Designing a minibinder against an activator of HSP90 ATPase

The target, an activator of HSP90 ATPase from Micromonosporaceae (possibly a single domain of it): MTDEEMTFRELDIVRVFEAPRELLWRAWTDPNQICKWWGPAGMHTPRSSVEIDLRPGGTFRVTMVADADGTEYPSDMRFTRLEEPSLLEFEWDGQRGLGAGKSTITFVDLGDGRTEMTNHYAGYLTDMIQSFMVVGSNQQFDKLGKFLTPGSGRPDR

The starting design, a helical minibinder of 91 residues: MSEEEIEKERKKIIREMIEKVREFLKDEDKTEEEYKEFLRERAKEFLSSPPYSTPSFMYLYGVYLNAEGMTAEKLRKKLEALLKSLEKEAE

Structure prediction before any mutation:
Amino acid sequence: MTDEEMTFRELDIVRVFEAPRELLWRAWTDPNQICKWWGPAGMHTPRSSVEIDLRPGGTFRVTMVADADGTEYPSDMRFTRLEEPSLLEFEWDGQRGLGAGKSTITFVDLGDGRTEMTNHYAGYLTDMIQSFMVVGSNQQFDKLGKFLTPGSGRPDR
Amino acid sequence: MSEEEIEKERKKIIREMIEKVREFLKDEDKTEEEYKEFLRERAKEFLSSPPYSTPSFMYLYGVYLNAEGMTAEKLRKKLEALLKSLEKEAE
């Protein structure tokens, strides 16, 4: 098996945020908020590219834009399960070297003003794609943590 | 590693990548396959240097993932954009 063989994988990325679950839910589901943090380092997400129809089977579309040259990377996803404020799940079909997959995001109240967020990924990856996905996801979640910091430009500030 | 040591290693890796990209771009007659292999090898090198993560790293990876169907001319322009991004990070 080589690092270029696409196989089904499951993995968790676990982060703790200094915010209650309700703020995380809004950061993920409000188009005016998700555009402020979505995408790895060196990418930005224009508000105009965000389409969220927050219901099972509803549209979840965003386009990341590379800061380096304006290259666009559209993502066309759909919600599957929604249990506000504790569970958000979405899926995508395979495209352009990226296999079909699903992310299940859970938010667990730690009882002290903090939230444990788990991104459970299930989908088709190579070793290289998996490594980049982990790096990019953590960069994206670093941006989320910064967005949740008071004075960060959050709309409800 | 200390934050100072991480930044020093990042700068070293960035400068090494700059040299590789510059050398590769000297020959304007590269094939699409040569661009794709170059991108794959550079992406693997970034992943093997875990103390750092940069905007240029994710840009390179995005180009690599989407290289199928790009002409050599387009891939060259993407590498030129990568080089400019790396040069800013090296400053």
């Amino acid at each position: 098996m080589t690092d270029e063989e696409m196989t089904f994988r499951e993995l968790d990325i676990v982060r703790v945020f200094e915010a209650p679950r309700e703020l995380l839910w809004r950061a993920w589901t409000d188009p005016n908020q998700i555009c402020k943090w979505w995408g790895p380092a060196g990418m930005h997400t224009p508000r105009s590219s965000v389409e969220i129809d927050l219901r099972p089977g509803g549209t979840f579309r965003v386009t990341m834009v590379a800061d380096a040259d304006g290259t666009e990377y559209p993502s066309d996803m759909r919600f599957t399960r929604l249990e506000e404020p504790s569970l958000l799940e979405f899926e995508w079909d395979g495209q352009r070297g990226l296999g079909a997959g699903k992310s299940t995001i859970t938010f667990v109240d730690l009882g002290d003003g903090r939230t444990e967020m788990t991104n459970h990924y299930a989908g088709y990856l190579t070793d290289m794609i998996q490594s980049f996905m982990v790096v990019g996801s953590n960069q994206q979640f670093d941006k989320l943590g910064k967005f949740l910091t008071p004075g960060s430009g959050r709309p409800d500030r | 590693m200390s934050e100072e040591e991480i930044e020093k290693e990042r700068k070293k890796i960035i400068r090494e990548m700059i040299e590789k990209v510059r050398e590769f771009l000297k020959d304007e007659d590269k094939t699409e396959e040569e661009y794709k292999e170059f991108l794959r090898e550079r992406a693997k090198e970034f992943l093997s240097s875990p103390p750092y993560s940069t905007p240029s790293f994710m840009y390179l990876y995005g180009v690599y993932l989407n290289a199928e169907g790009m002409t050599a001319e387009k891939l060259r322009k993407k590498l030129e954009a990568l080089l400019k991004s790396l040069e800013k990070e090296a400053e």

On the target, the site included a largely nonpolar helical face (Met128, Ile129, Ser131, Phe132, Val135, Gly136 and Gln139), strand residues Met64, Ala66, Thr71 and Tyr73, and the loop from Pro40 to Met43. Other loops supplied charges, notably Asp3, Glu4, Asp69 and Arg96. The binder met this surface mainly with its second and third helices, with some help from the fourth. All structures and binding changes here came from a computational model, and none was measured.

Design 1. The binder took two replacements: Asn66 to Leu in the third helix and Ser85 to Tyr in the fourth. Asn66 had rested against the target's Tyr73, while Ser85 had only grazed Ala68. The design scored below the starting one. Leu66 kept the Tyr73 contact, Tyr85 lay against the target's Asp67 and Ala68, and the binder's Arg40 and Leu47 lost Glu4 and Met128, respectively. Greasier side chains may have suited this polar edge poorly, but neither replacement was tested alone.

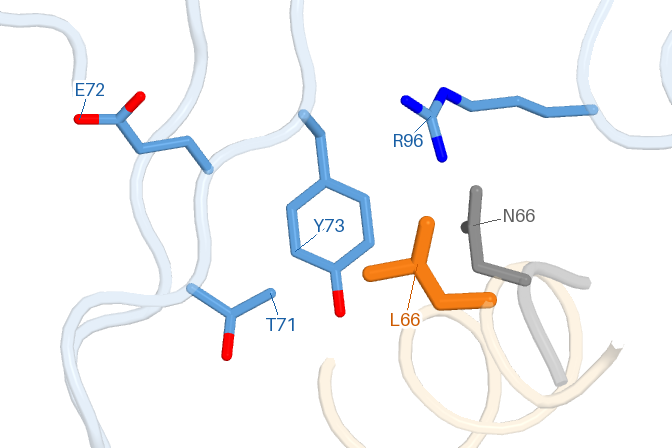
Asn66 to Leu near the target's Thr71, Glu72, Tyr73 and Arg96, with the old side chain in gray, the new one in orange and target residues in blue. The close-ups each come from a single predicted structure, whose polar contacts are dashed; the text goes by what most predictions agree on, which may be fewer bonds.

Design 2. Arg40 to His altered a residue in the binder's second helix that had formed a salt bridge with the target's Glu4. The replacement was predicted to be harmless, though no improvement. His40 hydrogen-bonded to Asp3 and touched Met128, so either these contacts compensated or the salt bridge was worth little.

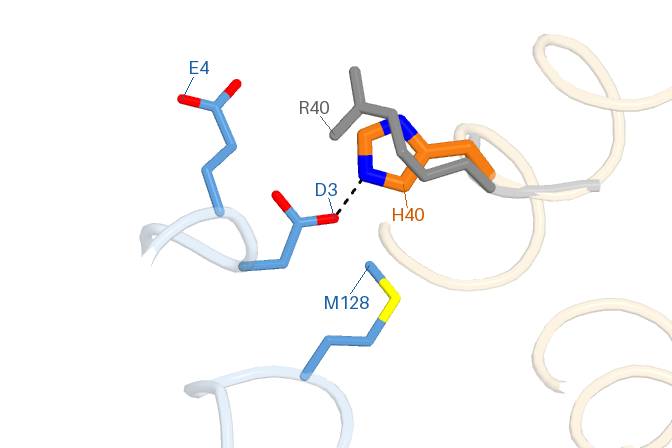
Arg40 to His beside the target's Asp3, Glu4 and Met128.

Design 3. Thr54 to Arg came at the start of the binder's third helix, where threonine had just brushed the target's Gln139. Predicted affinity was lower. Arg54 leaned on Val135 and made a hydrogen bond involving backbone with Gln139, gains that did not explain the decline. Placing a long, charged side chain beside nonpolar Val135 may have carried a cost.

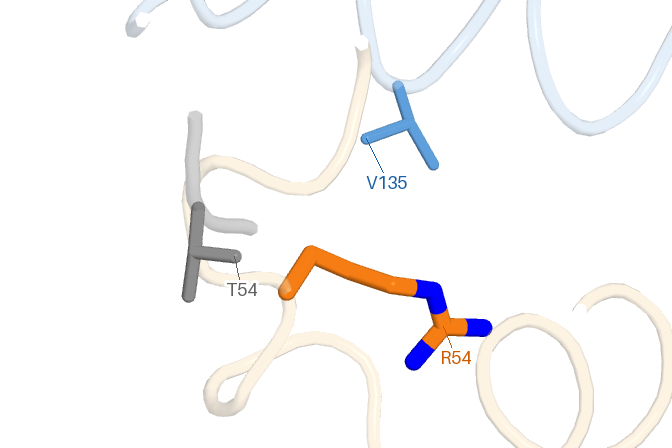
Thr54 to Arg near the target's Val135, with the old binder laid onto the new pose.

Design 4. In the binder's third helix, Tyr64 to His replaced a ring that had lain against the target's Met128. The predicted effect was neutral. The smaller histidine scarcely reached Met128, and the binder's Lys44 lost it too, suggesting that these particular contacts were dispensable.

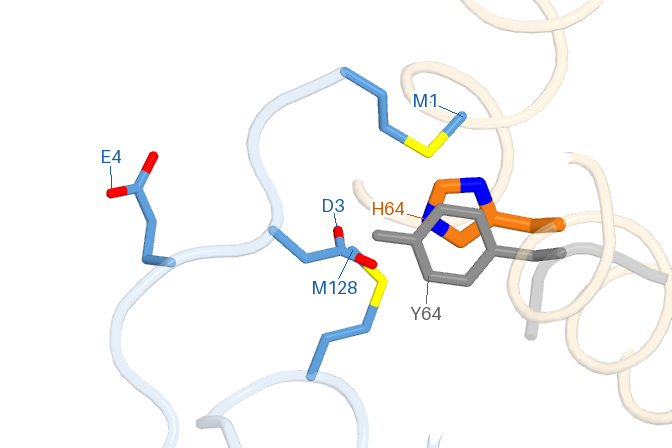
Tyr64 to His with the target's Met1, Asp3, Glu4 and Met128.

Design 5. Asn66 to Asp put a negative charge on the binder side chain that had touched the target's Tyr73. The design scored level with the starting one. Asp66 exchanged Tyr73 for a salt bridge with Arg96, while the binder's Arg40 let go of Glu4. That same Arg40 loss had occurred in design 1, so it probably did not account for the decline there by itself.

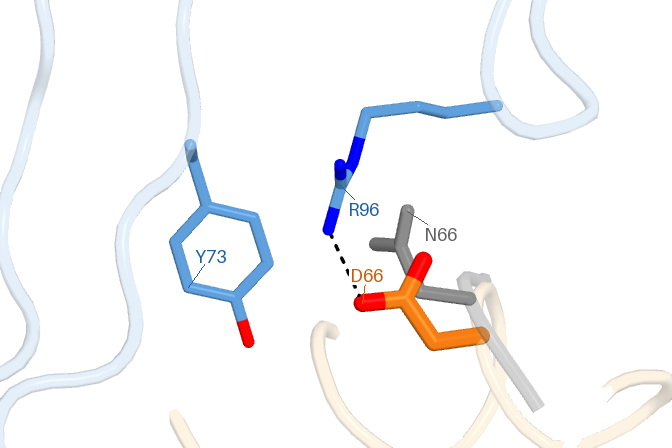
Asn66 to Asp next to the target's Tyr73 and Arg96.

Design 6. Pro55 to Ala and Tyr61 to Val were made together in the binder's third helix. The proline had sat against the target's Ala41 and Gly42, and the tyrosine against Phe132. The predicted effect was positive, and this became the best design so far, with both replacements carried forward. Ala55 retained only Ala41, and Val61 still met Phe132. With no new partners to explain the gain, one possibility was that smaller side chains let the helix settle more comfortably.

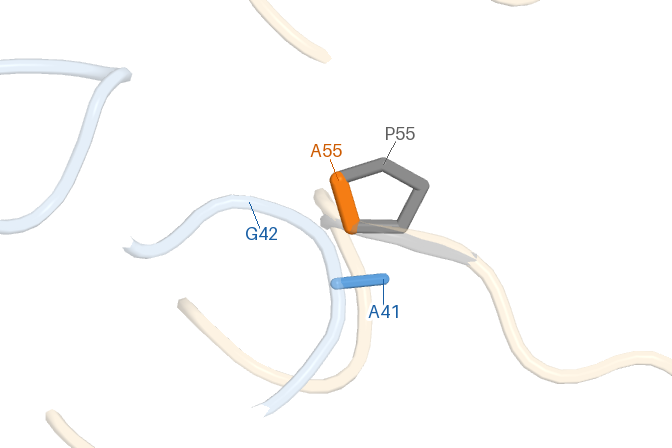
Pro55 to Ala beside the target's Ala41 and Gly42.

Design 7. Ser53 to Asn lengthened a residue in the binder loop preceding the third helix, where serine had hydrogen-bonded to the target's Gln139. Predicted affinity was about equal to that of the best design so far. Asn53 gave up the bond and touched Val135, as did the binder's Met58, so the bond appeared replaceable.

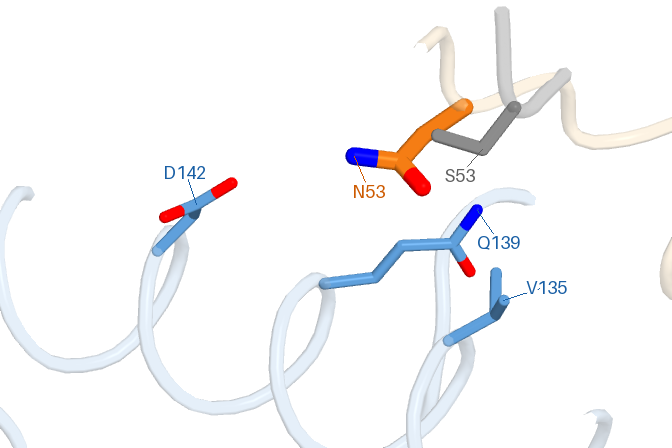
Ser53 to Asn near the target's Val135, Gln139 and Asp142.

Design 8. The binder's third helix received Ala55 to Ser and Met58 to Asp. Ala55 had touched the target's Ala41, while Met58 had nestled among Pro40, Phe132 and Gln139. By the score, this design was inferior to design 6. Ser55 made only glancing contacts, and Asp58 kept Pro40 and hydrogen-bonded to Gln139 but lost Phe132. Nearby, the binder's Ala43 and Leu47 left Met128, while Ala43 and Tyr64 gained Phe132. Burying a charge in nonpolar surroundings was a plausible cost, although the serine could also have contributed.

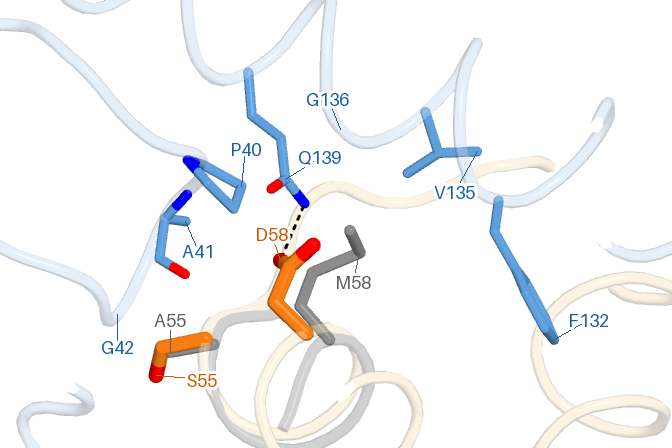
Met58 to Asp and Ala55 to Ser among the target's Pro40, Ala41, Gly42, Phe132, Val135, Gly136 and Gln139.

Design 9. Lys44 to Ile changed a residue in the binder's second helix that, in the best design so far, had paired with the target's Asp3 and touched Met128. The predicted effect was negligible. Ile44 kept Met128 without the salt bridge, while the binder's Leu65 gained Met128 and Met58 gained Val135. Extra nonpolar contact may have balanced the lost charge pair.

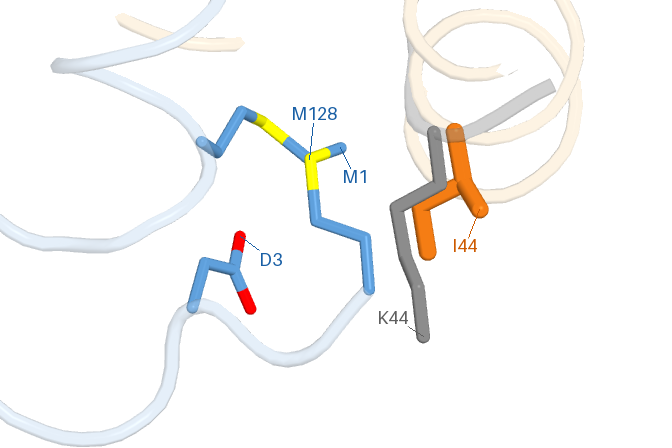
Lys44 to Ile with the target's Met1, Asp3 and Met128.

Design 10. Tyr64 to Phe removed the hydroxyl from the binder ring that had rested on the target's Met128. The design scored alongside design 6. Phe64 touched both Met128 and Phe132, while the binder's Leu47 slipped off Met128. As with histidine earlier, the position seemed tolerant of a different ring.

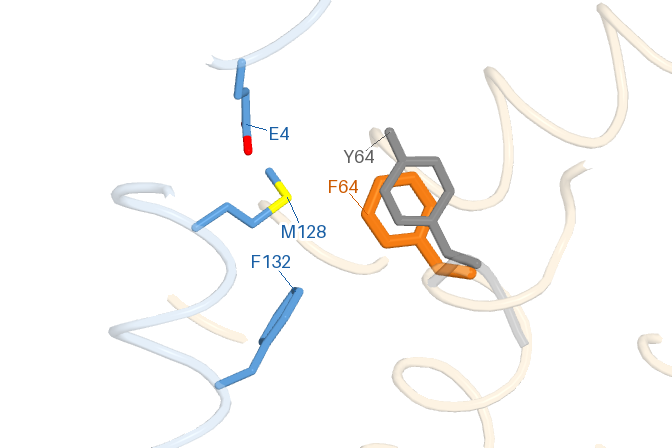
Tyr64 to Phe near the target's Glu4, Met128 and Phe132.

Design 11. Ser53 to Met was paired with Ser85 to Ala. The first binder serine had hydrogen-bonded to the target's Gln139, and the second had skimmed Ala68. Together the replacements were predicted to be harmless but of no benefit. Met53 lay on Val135, much as asparagine had, and Ala85 still hardly reached Ala68. Both positions probably lay too near the rim for these changes to matter.

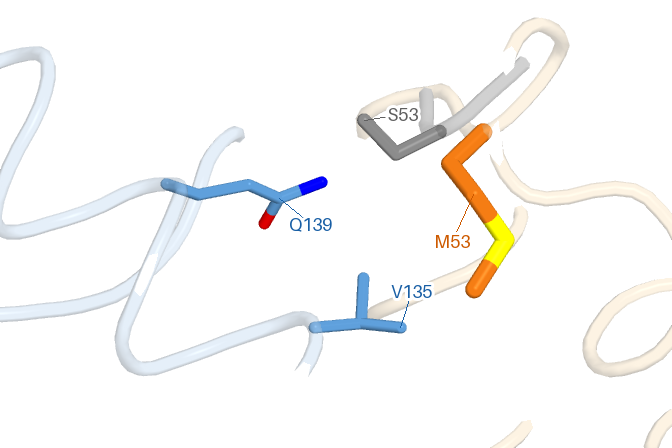
Ser53 to Met beside the target's Val135 and Gln139.

Design 12. Ser53 to Met was tried again, now with Ala55 to Pro, which restored the binder's original residue. Ser53 had bonded to the target's Gln139, and Ala55 had touched Ala41. Predicted affinity stayed about the same. Met53 met Val135 and had a backbone hydrogen bond with Gln139, while Pro55 regained Gly42. Since proline returned at no evident cost, Val61 seemed the likelier source of the gain in design 6, although Met53 clouded the comparison.

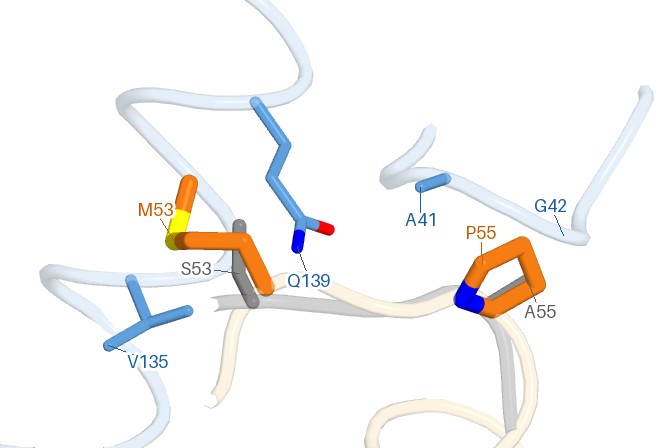
Ser53 to Met and Ala55 to Pro with the target's Ala41, Gly42, Val135 and Gln139.

Design 13. The replacements were Ala43 to Arg in the binder's second helix and Lys78 to Tyr in the fourth. Ala43 had sat against the target's Met128, and Lys78 had formed a salt bridge with Asp69 and a hydrogen bond with Thr71. The design scored far below the best design so far. No reliable bound arrangement emerged, so new contacts could not be assigned. Arginine may have crowded a space suited to alanine, tyrosine may have removed an important charge pair, or both.

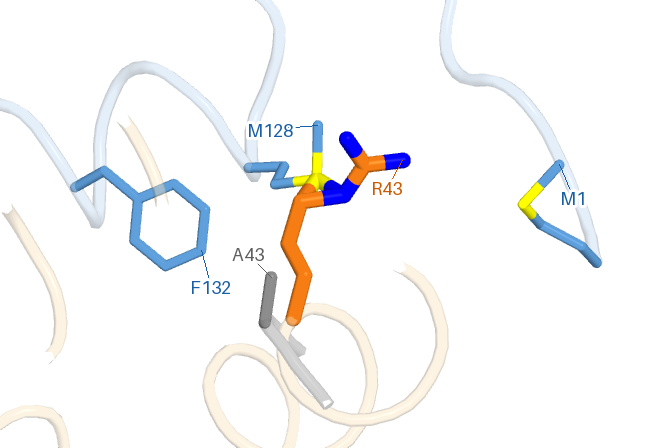
Ala43 to Arg near the target's Met1, Met128 and Phe132.

Design 14. Leu47 to Lys put a charge in the binder's second helix, where leucine had covered the target's Met128, Ser131 and Phe132. The pair of designs, this one and design 6, scored about equally. Lys47 made no lasting contact with the target, and the contacts did not explain why that cost so little. Perhaps the flexible lysine could turn toward water.

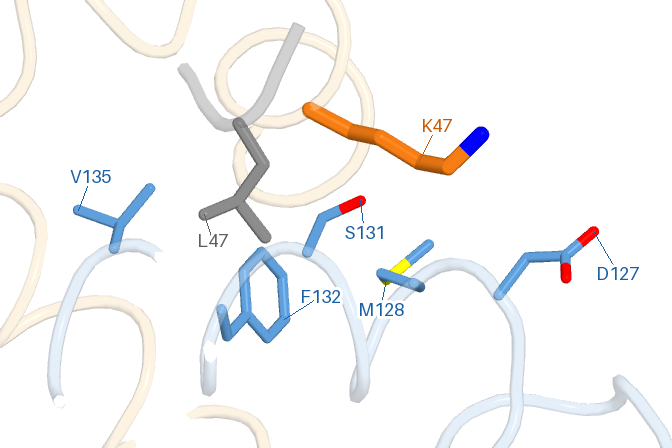
Leu47 to Lys with the target's Asp127, Met128, Ser131, Phe132 and Val135.

Design 15. Gly62 to Phe added a side chain midway along the binder's third helix, where glycine had made only faint contact with the target's Tyr73 and Phe132. The replacement was predicted to be helpful and was kept, giving a new best design so far. Phe62 nestled against the target's Pro40, Met43, Met64 and Tyr73. The binder's Ala43 shifted from Met128 to Phe132, Tyr64 gained Phe132, and Met58 traded Phe132 for Gly136. The ring probably filled a hydrophobic hollow that glycine had left empty, and removing glycine may also have steadied the helix.

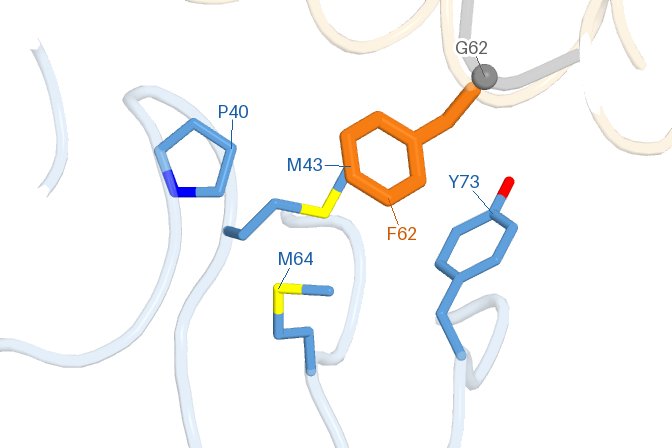
Gly62 to Phe among the target's Pro40, Met43, Met64 and Tyr73.

Design 16. Met58 to Asn and Asn66 to Thr were combined in the binder's third helix. Met58 had touched the target's Pro40, Gly136 and Gln139, and Asn66 had touched Tyr73 and Arg96. The predicted effect relative to design 15 was neutral. Asn58 hydrogen-bonded to Gln139 and the backbone of Ala41 and reached Phe132, while Thr66 kept only Tyr73. Phe132 also gained the binder's Phe62 but lost Tyr64 and Ala43, which returned to Met128. An uncharged amide with bonding partners may have fitted better than aspartate, though the accompanying replacements and the parent design differed.

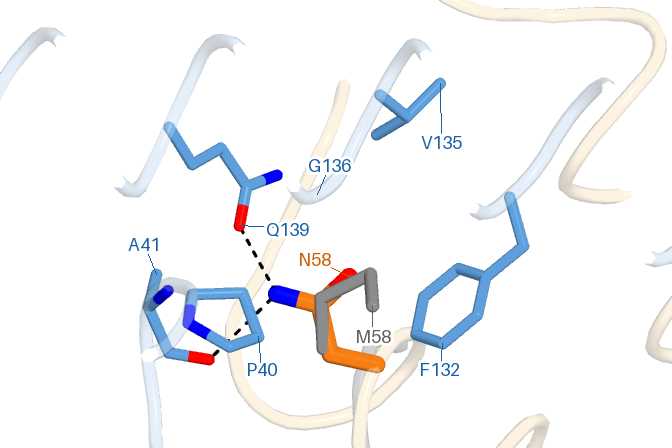
Met58 to Asn with the target's Pro40, Ala41, Phe132, Val135, Gly136 and Gln139.

The best design overall was design 15, carrying Pro55 to Ala, Tyr61 to Val and Gly62 to Phe. It scored far above the start, and its interface was predicted with confidence.

Its sequence: MSEEEIEKERKKIIREMIEKVREFLKDEDKTEEEYKEFLRERAKEFLSSPPYSTASFMYLVFVYLNAEGMTAEKLRKKLEALLKSLEKEAE

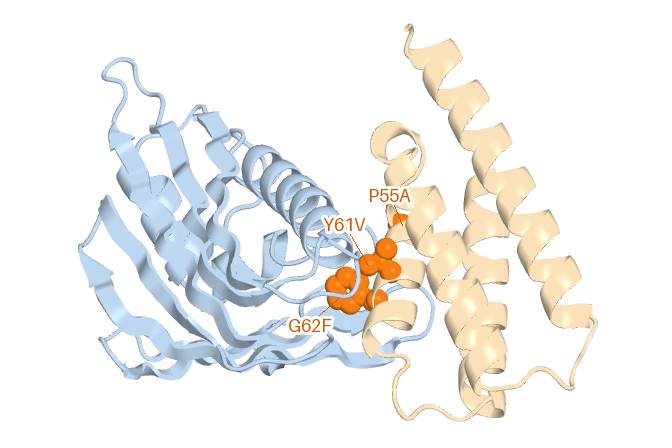
The final complex, with the target in pale blue, the binder in pale orange and side chains that differ from the start as orange spheres.

The predictions favored an interface centred on the binder's third helix. The clearest preference was for a large aromatic side chain at binder position 62, facing the target's Pro40, Met43, Met64 and Tyr73. A compact nonpolar residue at binder position 61 probably suited Phe132, with alanine or proline at 55 and methionine, or perhaps asparagine, at 58. The binder's Leu65 covered Ile129 and Phe132, and Tyr59 bonded to Asp69, though neither was varied. Binder positions 40, 44, 47, 53 and 64 tolerated the replacements tried, and 66 accepted small polar residues.

The predictions also favored keeping a small residue at binder position 43 and a lysine at 78 for the target's Asp69, although those were only changed together. They argued against arginine at binder position 54 and, less certainly, against aspartate at 58 with serine at 55, or leucine at 66 with tyrosine at 85.